# Substitutions in a nanobody against a BrnT family toxin

The target is a bacterial toxin of the BrnT family.

Target sequence: MEITEFEWDDNNIEHIAKHSVSSDEIEEVAFDDDPWIRKGRKDTRYMLGYTIAGRYLFVVYVLKDKGTARVITSMDMDEKTRKLYKRRGK

Starting nanobody (VHH) sequence: QLQLVESGGGLVQAGGSLRLSCTASGSLSSTGWFRQGPGKEREFVAYIYSDGGSIYYADSVKGRFTISRDNAKNTLYLQMNSLKSEDTAVYYCAAKYSRGGYSRFVWGKGTRVTVSS

Predicted starting complex, target first:
């Protein structure tokens, strides 16, 4: 499933800012033709990828109707996750 | 309702230069160039953030390509020098579009660049 847009308000912008992540960085991860999407807990999904500046992010979101994504949280990948991501499908 | 139209593609010999343009129907925020080569996935080429000072390039094009913008004309440029056959691709411009608490990326239709040896 492709994300077509993101829903942002002060609440989720401020929440990801606690991990020093900006909305722009999350959108850059989705911008890549090959983000790694995994099923999360309940109705959430995980998006793993890297920003244009090369920062590796783990993103938790809920996918709404018509490909609108609402980000719940995001943070830097830990080293183990980053290594797994780099070797995916290769 | 942002619309993006690329131009400037064509056939060029290896080592040559080409300048791509992307004209937007409105003001540009963060914007950049992407490309898709034959049988490949689309890849990042160059990006310029809305602050005007943050510019990033893919390693494969650093030193050869230059991204720039003219805000008065709502136009994004890509100057491509020292072209190689591996630069053959359809080049797309993309820009961030935000409205009413929602944001998305808008893509142009692409312009084809073919580099012959």
């Amino acid at each position: 499933m492709e994300i077509t847009e993101f829903e942002w308000d002060d609440n989720n912008i401020e929440h990801i800012a606690k991990h020093s992540v900006s909305s722009d960085e999350i959108e850059e991860v989705a911008f890549d033709d090959d983000p790694w999407i995994r099923k999360g807990r309940k109705d959430t999904r995980y998006m793993l990828g890297y920003t244009i500046a090369g920062r590796y992010l783990f993103v938790v979101y809920v996918l709404k109707d018509k490909g609108t994504a609402r980000v719940i949280t995001s943070m830097d990948m830990d080293e183990k996750t980053r290594k797994l991501y780099k070797r995916r499908g290769k | 309702q942002l619309q993006l139209v690329e131009s400037g593609g064509g056939l060029v010999q290896a080592g040559g230069s080409l300048r791509l343009s992307c004209t937007a129907s409105g003001s540009l925020s963060s914007t950049g160039w992407f490309r898709q080569g034959p049988g490949k996935e689309r890849e990042f080429v160059a990006y310029i953030y809305s602050d005007g000072g943050s510019i990033y390039y893919a390693d494969s094009v650093k030193g050869r390509f230059t991204i720039s913008r003219d805000n008065a004309k709502n136009t994004l440029y890509l100057q491509m020098n020292s072209l190689k056959s591996e630069d053959t691709a359809v080049y797309y411009c993309a820009a961030k579009y935000s409205r009413g608490g929602y944001s998305r990326f808008v893509w142009g239709k692409g312009t084809r660049v073919t580099v012959s040896s």

The site on the target includes Asp24, Glu25, Glu27, Glu28, Phe31 and Asp32 in helices; Glu5, Phe6, Glu7, Thr51 and Thr68 in strands; and Thr4, Trp8, Ile52 and Ala53 in loops. Numbering is sequential along each chain and follows no antibody scheme.

All structures here are models, so every effect on binding is a prediction, not a measurement. Each mutant is built from and compared with the parent sequence, meaning the best design so far.

## K96Y/G101I

Binder Lys96 forms salt bridges with target Asp24 and Glu27, and binder Gly101 shares a backbone hydrogen bond with target Trp8. What happens when they become tyrosine and isoleucine?

The pair is expected to hurt binding and is dropped. The mutant has no reliable modeled pose. Lost charge or added bulk could be responsible, at either position.

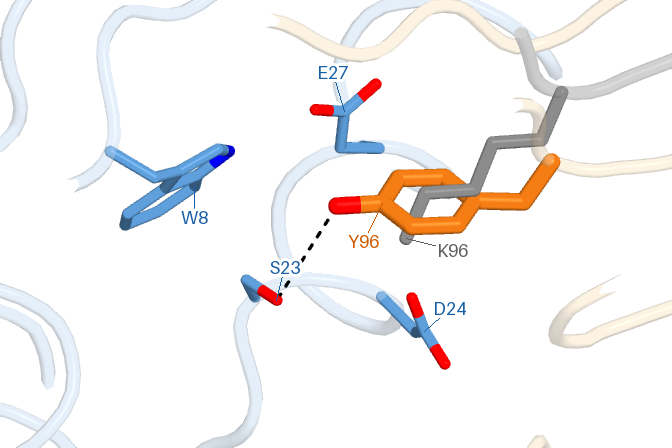
K96Y near target Trp8, Asp24 and Glu27, with the old side chain gray, the new one orange and target residues blue. Dashes in these pictures mark polar contacts in a single prediction; only those that persist from model to model count as bonds in the text.

## F105R

Binder Phe105 rests against target Glu27 and Phe31. How does arginine fare in its place?

The calculation favors it, and F105R enters the parent sequence. Arg105 still touches target Phe31 and adds a salt bridge to target Asp32. Binder Arg42 gains a hydrogen bond to the target Phe31 backbone, while binder Phe34 and Trp107 lose contact with that residue and binder Lys96 loses its bridge to target Glu27. Arginine probably suits this spot because its stem can lie against a ring while its tip reaches an acid.

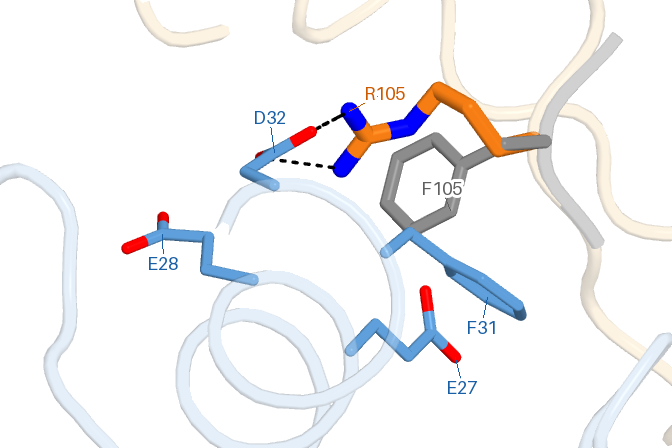
F105R with target Glu27, Glu28, Phe31 and Asp32.

## I55T/K96R/R105P

Binder Ile55 has no consistent target contact, Lys96 pairs with target Asp24, and Arg105 engages target Phe31 and Asp32. What do threonine, arginine and proline do at these positions?

Their predicted effect is strongly negative, and the parent sequence stays. No dependable complex emerges. Proline cannot form a salt bridge and restricts the backbone, making it a plausible but unproven cause.

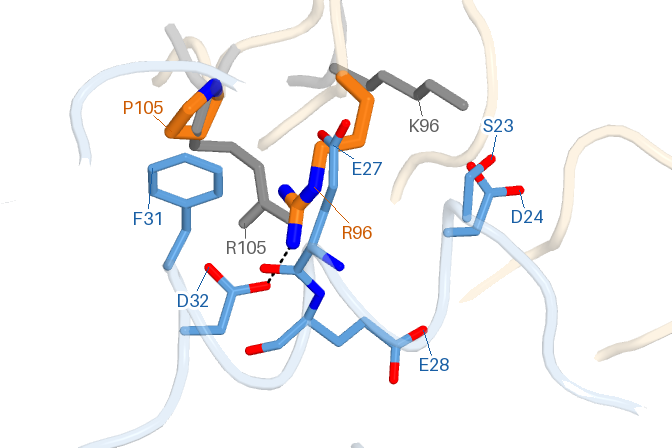
K96R and R105P with target Asp24, Glu27, Phe31 and Asp32.

## S103L

Binder Ser103 makes a backbone hydrogen bond with target Phe6 and also hydrogen-bonds to target Glu27. What follows from putting leucine here?

Leucine is predicted to diminish binding sharply and is not kept. The binder's placement becomes uncertain, perhaps because a larger, nonpolar side chain cannot replace a hydroxyl beside an acid.

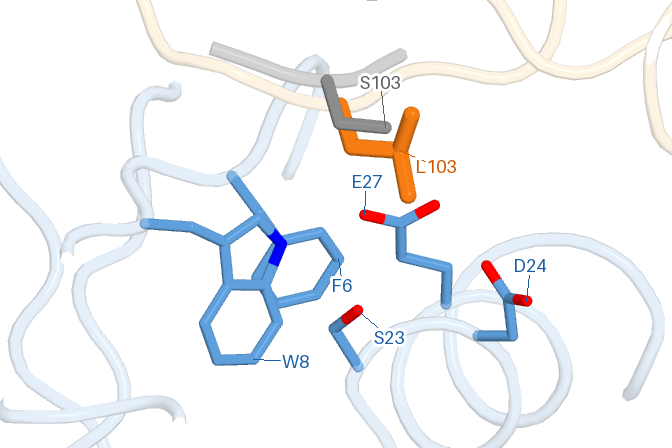
S103L laid onto the parent's pose, with target Phe6, Trp8, Asp24 and Glu27.

## Y102G

Binder Tyr102 lies across target Glu5, Glu7 and Thr68 and hydrogen-bonds to Glu7. How does glycine compare?

It is heavily disfavored by the calculation, so tyrosine remains. The model cannot settle on a pose. Removing the side chain likely costs packing and makes the loop more flexible.

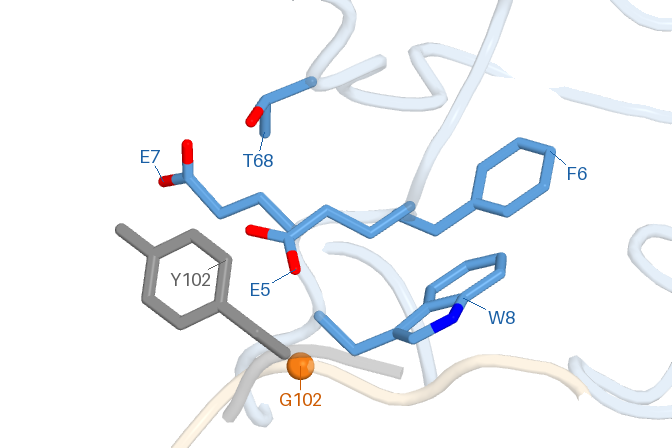
Y102G with target Glu5, Glu7 and Thr68.

## S103R

What if binder Ser103, hydrogen-bonded to target Phe6 and Glu27, becomes arginine?

This substitution is expected to hurt, and serine stays. Arg103 keeps the backbone bond to target Phe6, touches target Trp8 and Glu27, hydrogen-bonds to target Ser23, and forms salt bridges with target Asp24 and Glu27. These added contacts do not explain the result, though fitting a long side chain here may carry a cost.

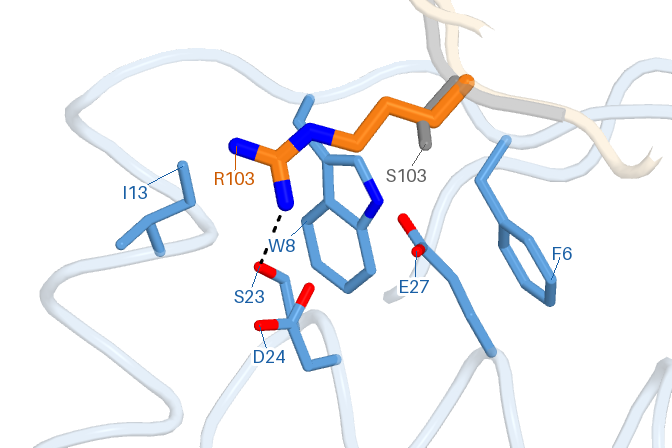
S103R with target Phe6, Trp8, Ser23, Asp24 and Glu27.

## Y56T

Binder Tyr56 sits against target Ile52 and Ala53. What does threonine do here?

Predicted binding is about the same, and the parent sequence is retained. Thr56 touches only target Ile52, suggesting that the ring and its reach to Ala53 add little.

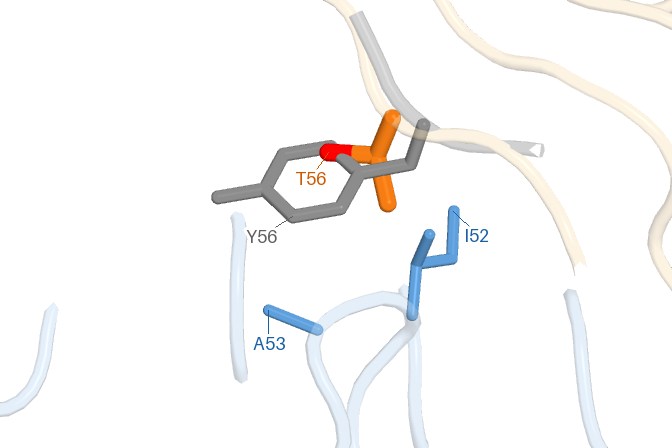
Y56T with target Ile52 and Ala53.

## Y102K

How does lysine fare in place of binder Tyr102, which covers target Glu5, Glu7 and Thr68 and hydrogen-bonds to Glu7?

The predicted effect is roughly neutral, so the substitution is not adopted. Lys102 touches the same residues without the hydrogen bond. Alongside the glycine result, this suggests that side-chain packing matters more here than the hydroxyl or aromatic character.

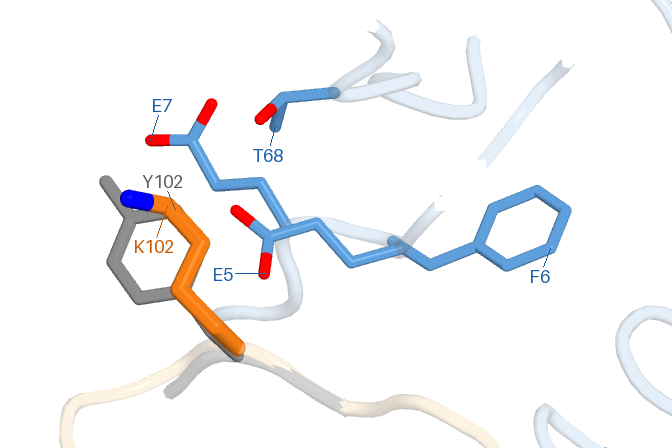
Y102K with target Glu5, Glu7 and Thr68.

## T31S/Y47K

Binder Thr31 makes no lasting target contact, and Tyr47 now touches target Ile52. What comes of serine and lysine at these positions?

Together they are predicted to boost binding, and both join the parent sequence. Lys47 keeps the contact with target Ile52 and forms salt bridges with target Glu28 and Asp32, while binder Lys96 regains its bridge to target Glu27. Binder Ser31 has no regular partner. The new charge pairing is the likelier explanation, although neither substitution is tested alone.

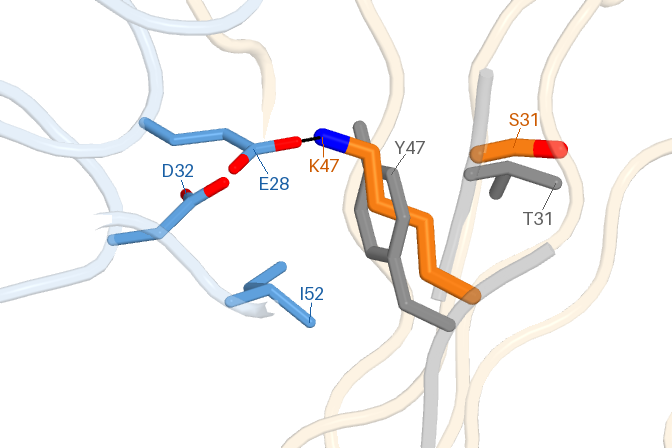
Y47K and T31S with target Glu28, Asp32 and Ile52.

## G101W/Y102H/R104I

Binder Gly101 bonds to the backbone of target Trp8, Tyr102 contacts target Glu5, Glu7 and Thr68, and Arg104 leans on target Glu5. How do tryptophan, histidine and isoleucine compare?

The calculation finds little difference, and the parent sequence stands. Trp101 keeps the backbone bond and lies against target Trp8 and Asp9. His102 and Ile104 both touch target Glu5, the histidine with a hydrogen bond. Binder Ser30 gains a hydrogen bond to target Asp24, and binder Lys96 gains one to target Ser23 plus packing against Glu27. Gains may offset losses, but glycine does not appear essential at binder position 101.

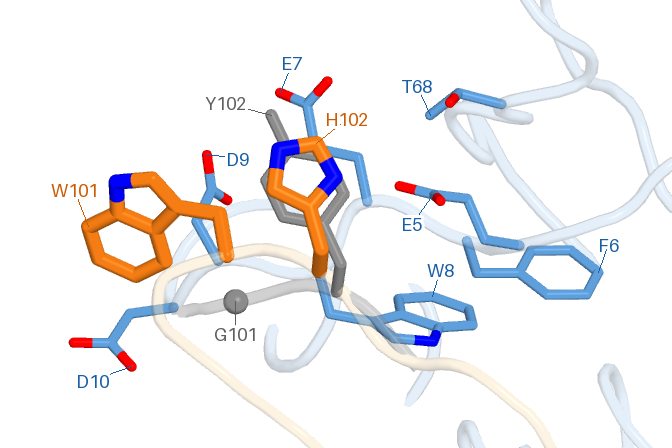
Y102H and G101W with target Glu5, Glu7, Trp8, Asp9 and Thr68.

## K47I/K96Y

Binder Lys47 pairs with target Glu28 and Asp32 and touches Ile52, while binder Lys96 pairs with target Asp24 and Glu27. What happens with isoleucine and tyrosine instead?

The mutant is strongly disfavored by the calculation and is set aside. Its pose is too uncertain to read contacts from. Removing both positive charges opposite an acidic surface is a likely cause, though their shares are unknown.

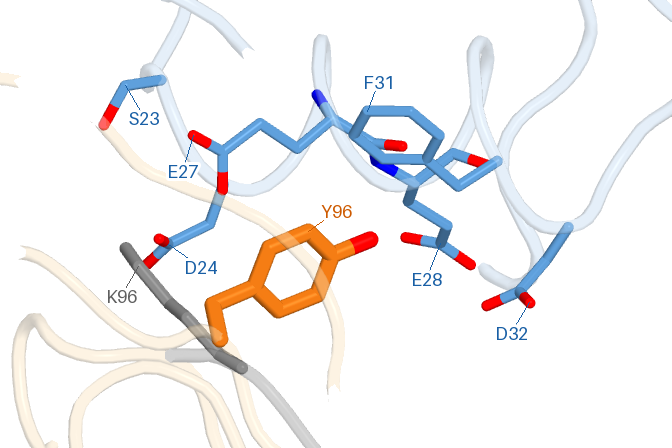
K96Y with target Ser23, Asp24, Glu27 and Glu28.

## Y56L/S103P/R105H

Binder Tyr56 touches target Ile52 and Ala53, binder Ser103 bonds to target Phe6 and Glu27, and binder Arg105 meets target Phe31 and Asp32. What is the effect of leucine, proline and histidine?

This combination is expected to hurt badly and is discarded. No trustworthy pose results. Proline lacks both serine's hydroxyl and its backbone NH, and histidine is shorter than arginine and mostly uncharged, so several losses may contribute.

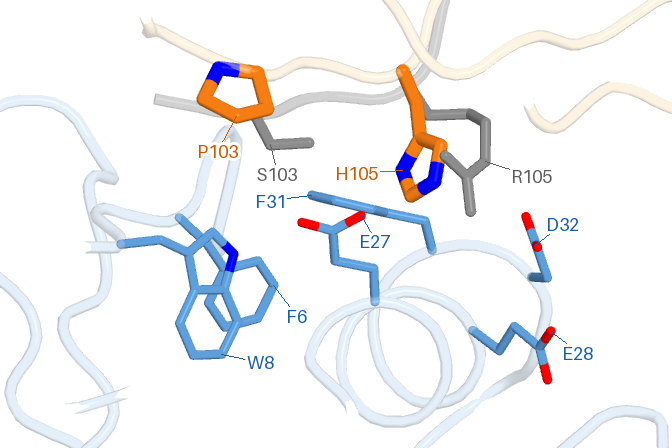
R105H and S103P laid onto the parent's pose, with target Phe6, Glu27, Phe31 and Asp32.

## K47Y/R105F

Binder Lys47 contacts target Glu28, Asp32 and Ile52, and binder Arg105 contacts target Phe31 and Asp32. What if both return to their original aromatic residues?

The predicted effect is large and negative, so both basic residues stay. The model cannot place this mutant reliably. It differs from the starting design only by T31S, which suggests that the earlier gains depend on the charged side chains.

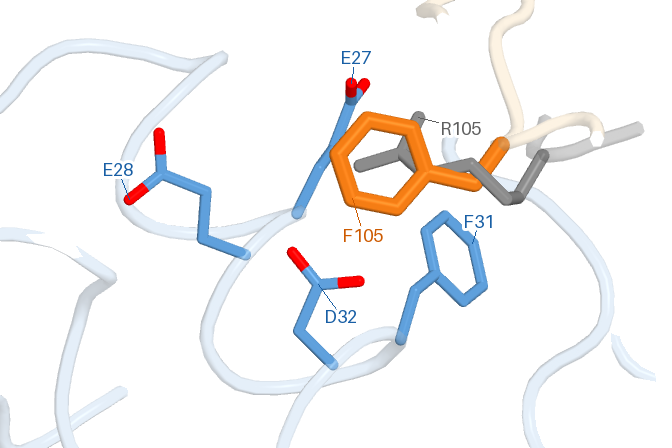
R105F with target Glu27, Glu28, Phe31 and Asp32.

## S103D

How does aspartate do in place of binder Ser103, the partner of target Phe6 and Glu27?

It is predicted to diminish binding greatly and is rejected. No clear binding arrangement emerges, possibly because aspartate repels target Glu27. With leucine and arginine also disfavored, the position seems to prefer a small, neutral hydrogen-bond donor.

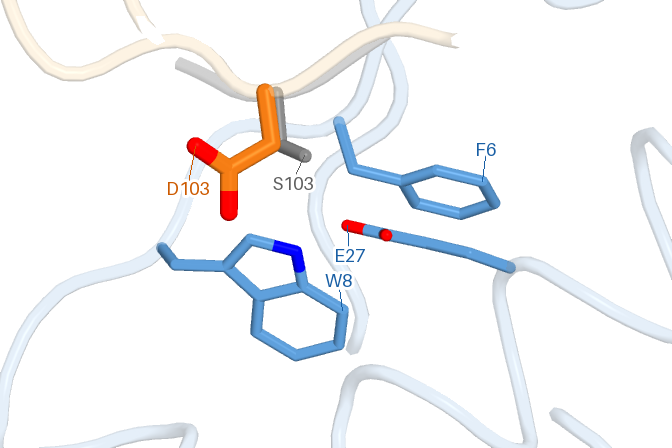
S103D laid onto the parent's pose, with target Phe6, Trp8 and Glu27.

## S50G/Y102L/R105W

Binder Ser50 has no stable target contact, Tyr102 covers target Glu5, Glu7 and Thr68, and Arg105 engages target Phe31 and Asp32. What do glycine, leucine and tryptophan bring?

The calculation disfavors them by a wide margin, and none is kept. Gly50 still lacks a partner, and Leu102 touches target Glu5 and Glu7 but not Thr68. Trp105 rests on target Phe31 and hydrogen-bonds to Glu27, but the bridge to Asp32 disappears, as does binder Arg42's bond to the target Phe31 backbone. The lost bridge is a reasonable suspect, though it is not isolated here.

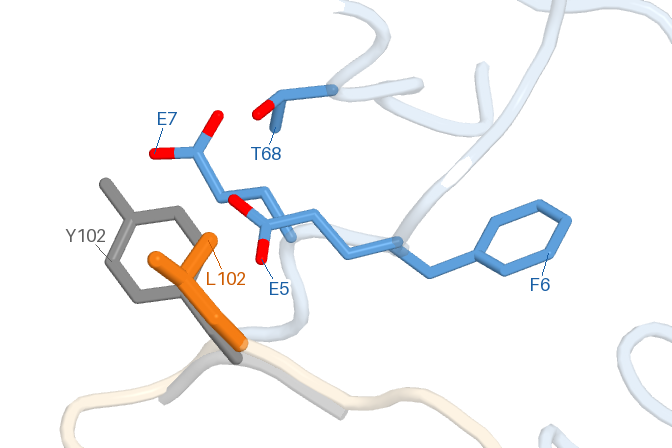
Y102L with target Glu5, Glu7 and Thr68.

## K96N

Binder Lys96 forms salt bridges with target Asp24 and Glu27. What happens when asparagine replaces it?

Asparagine is expected to help, and K96N enters the parent sequence. Asn96 trades the bridges for a hydrogen bond to target Glu27, and binder Arg105 takes over from binder Arg42 in bonding to the target Phe31 backbone. A compact polar residue may let the neighboring loop settle better. Lost charge at position 96 now looks a less likely explanation for the mutants containing K96Y.

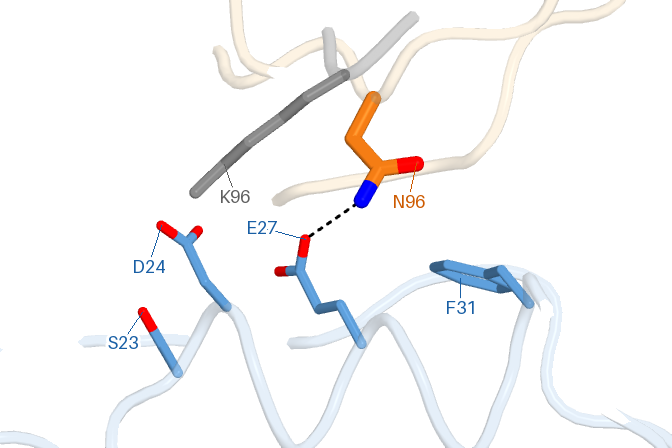
K96N with target Ser23, Asp24, Glu27 and Phe31.

## S98T

Binder Ser98 has no persistent contact with the target. What does threonine change?

Expected binding is essentially unchanged, and serine is retained. Thr98 also lacks a target partner, so its extra methyl group probably has little to act on.

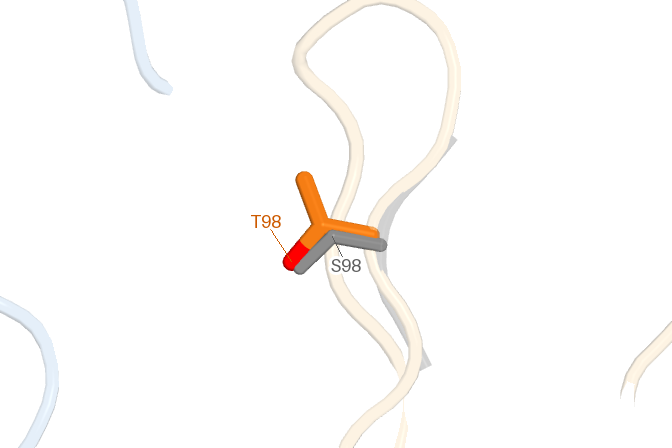
S98T, with no target residue close enough to be drawn.

## Y49R/D51S/R99S

Binder Tyr49 touches and hydrogen-bonds to target Glu28, while binder Asp51 and Arg99 make no regular target contact. How does the mutant fare with arginine at 49 and serine at the other two?

The predicted effect is positive, and all three are carried forward. Arg49 forms a salt bridge with target Glu28, Ser51 only grazes target Asp24, and Ser99 has no partner. Binder Ser50 gains a hydrogen bond to target Asp24, while binder Lys47 loses contact with target Ile52. Both the new bridge and the removal of an acid near this acidic surface may contribute.

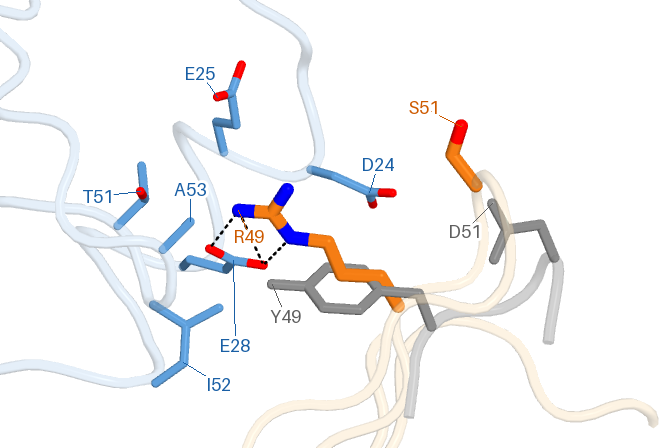
Y49R and D51S with target Asp24, Glu25, Glu28 and Ile52.

## R49F

Binder Arg49 forms a salt bridge with target Glu28. What follows if it becomes phenylalanine?

The substitution is predicted to diminish binding substantially, so arginine stays. Phe49 lies against target Glu28 without a polar bond, and binder Ser30 and Ser50 lose their hydrogen bonds to target Asp24. The position probably needs a group that can bond to an acid, as both tyrosine and arginine can.

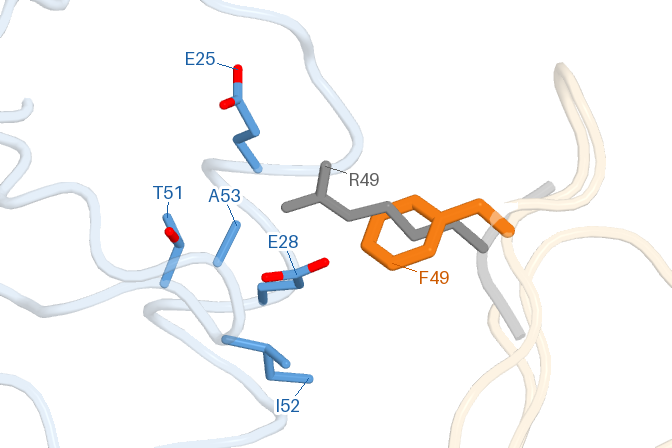
R49F with target Glu25, Glu28 and Ile52.

## The resulting design

The best design overall carries T31S/Y47K/Y49R/D51S/K96N/R99S/F105R. The calculation favors it far above the start and models its interface with confidence.

Final sequence: QLQLVESGGGLVQAGGSLRLSCTASGSLSSSGWFRQGPGKEREFVAKIRSSGGSIYYADSVKGRFTISRDNAKNTLYLQMNSLKSEDTAVYYCAANYSSGGYSRRVWGKGTRVTVSS

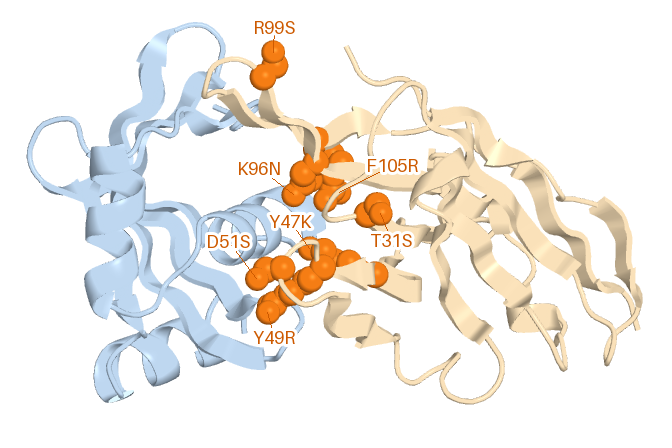
The whole final complex, with the target pale blue, the binder pale orange and side chains that differ from the start as orange spheres.

## What this target wants from a binder

The predictions favor long, basic side chains facing target Glu28 and Asp32. Binder Lys47 reaches both, Arg49 pairs with the former, and Arg105 pairs with the latter while lying against target Phe31. Around target Asp24 and Glu27, they favor compact, neutral hydrogen-bond donors: binder Ser30, Ser50, Asn96 and Ser103. Salt bridges are no guarantee of better predicted binding, since Asn96 is preferred to lysine and Ser103 to arginine.

The favored models also keep backbone hydrogen bonds from binder positions 101 and 103 to target Trp8 and Phe6, with a side chain at 102, such as tyrosine or lysine, long enough to cover target Glu5, Glu7 and Thr68. Binder Phe44 and Tyr56 add packing against target Ile52, though position 56 tolerates threonine.

The calculations argue against replacing binder Ser103, reducing position 102 to glycine, or putting phenylalanine at 49. Every combination that removes binder Lys47 or Arg105 is also strongly disfavored.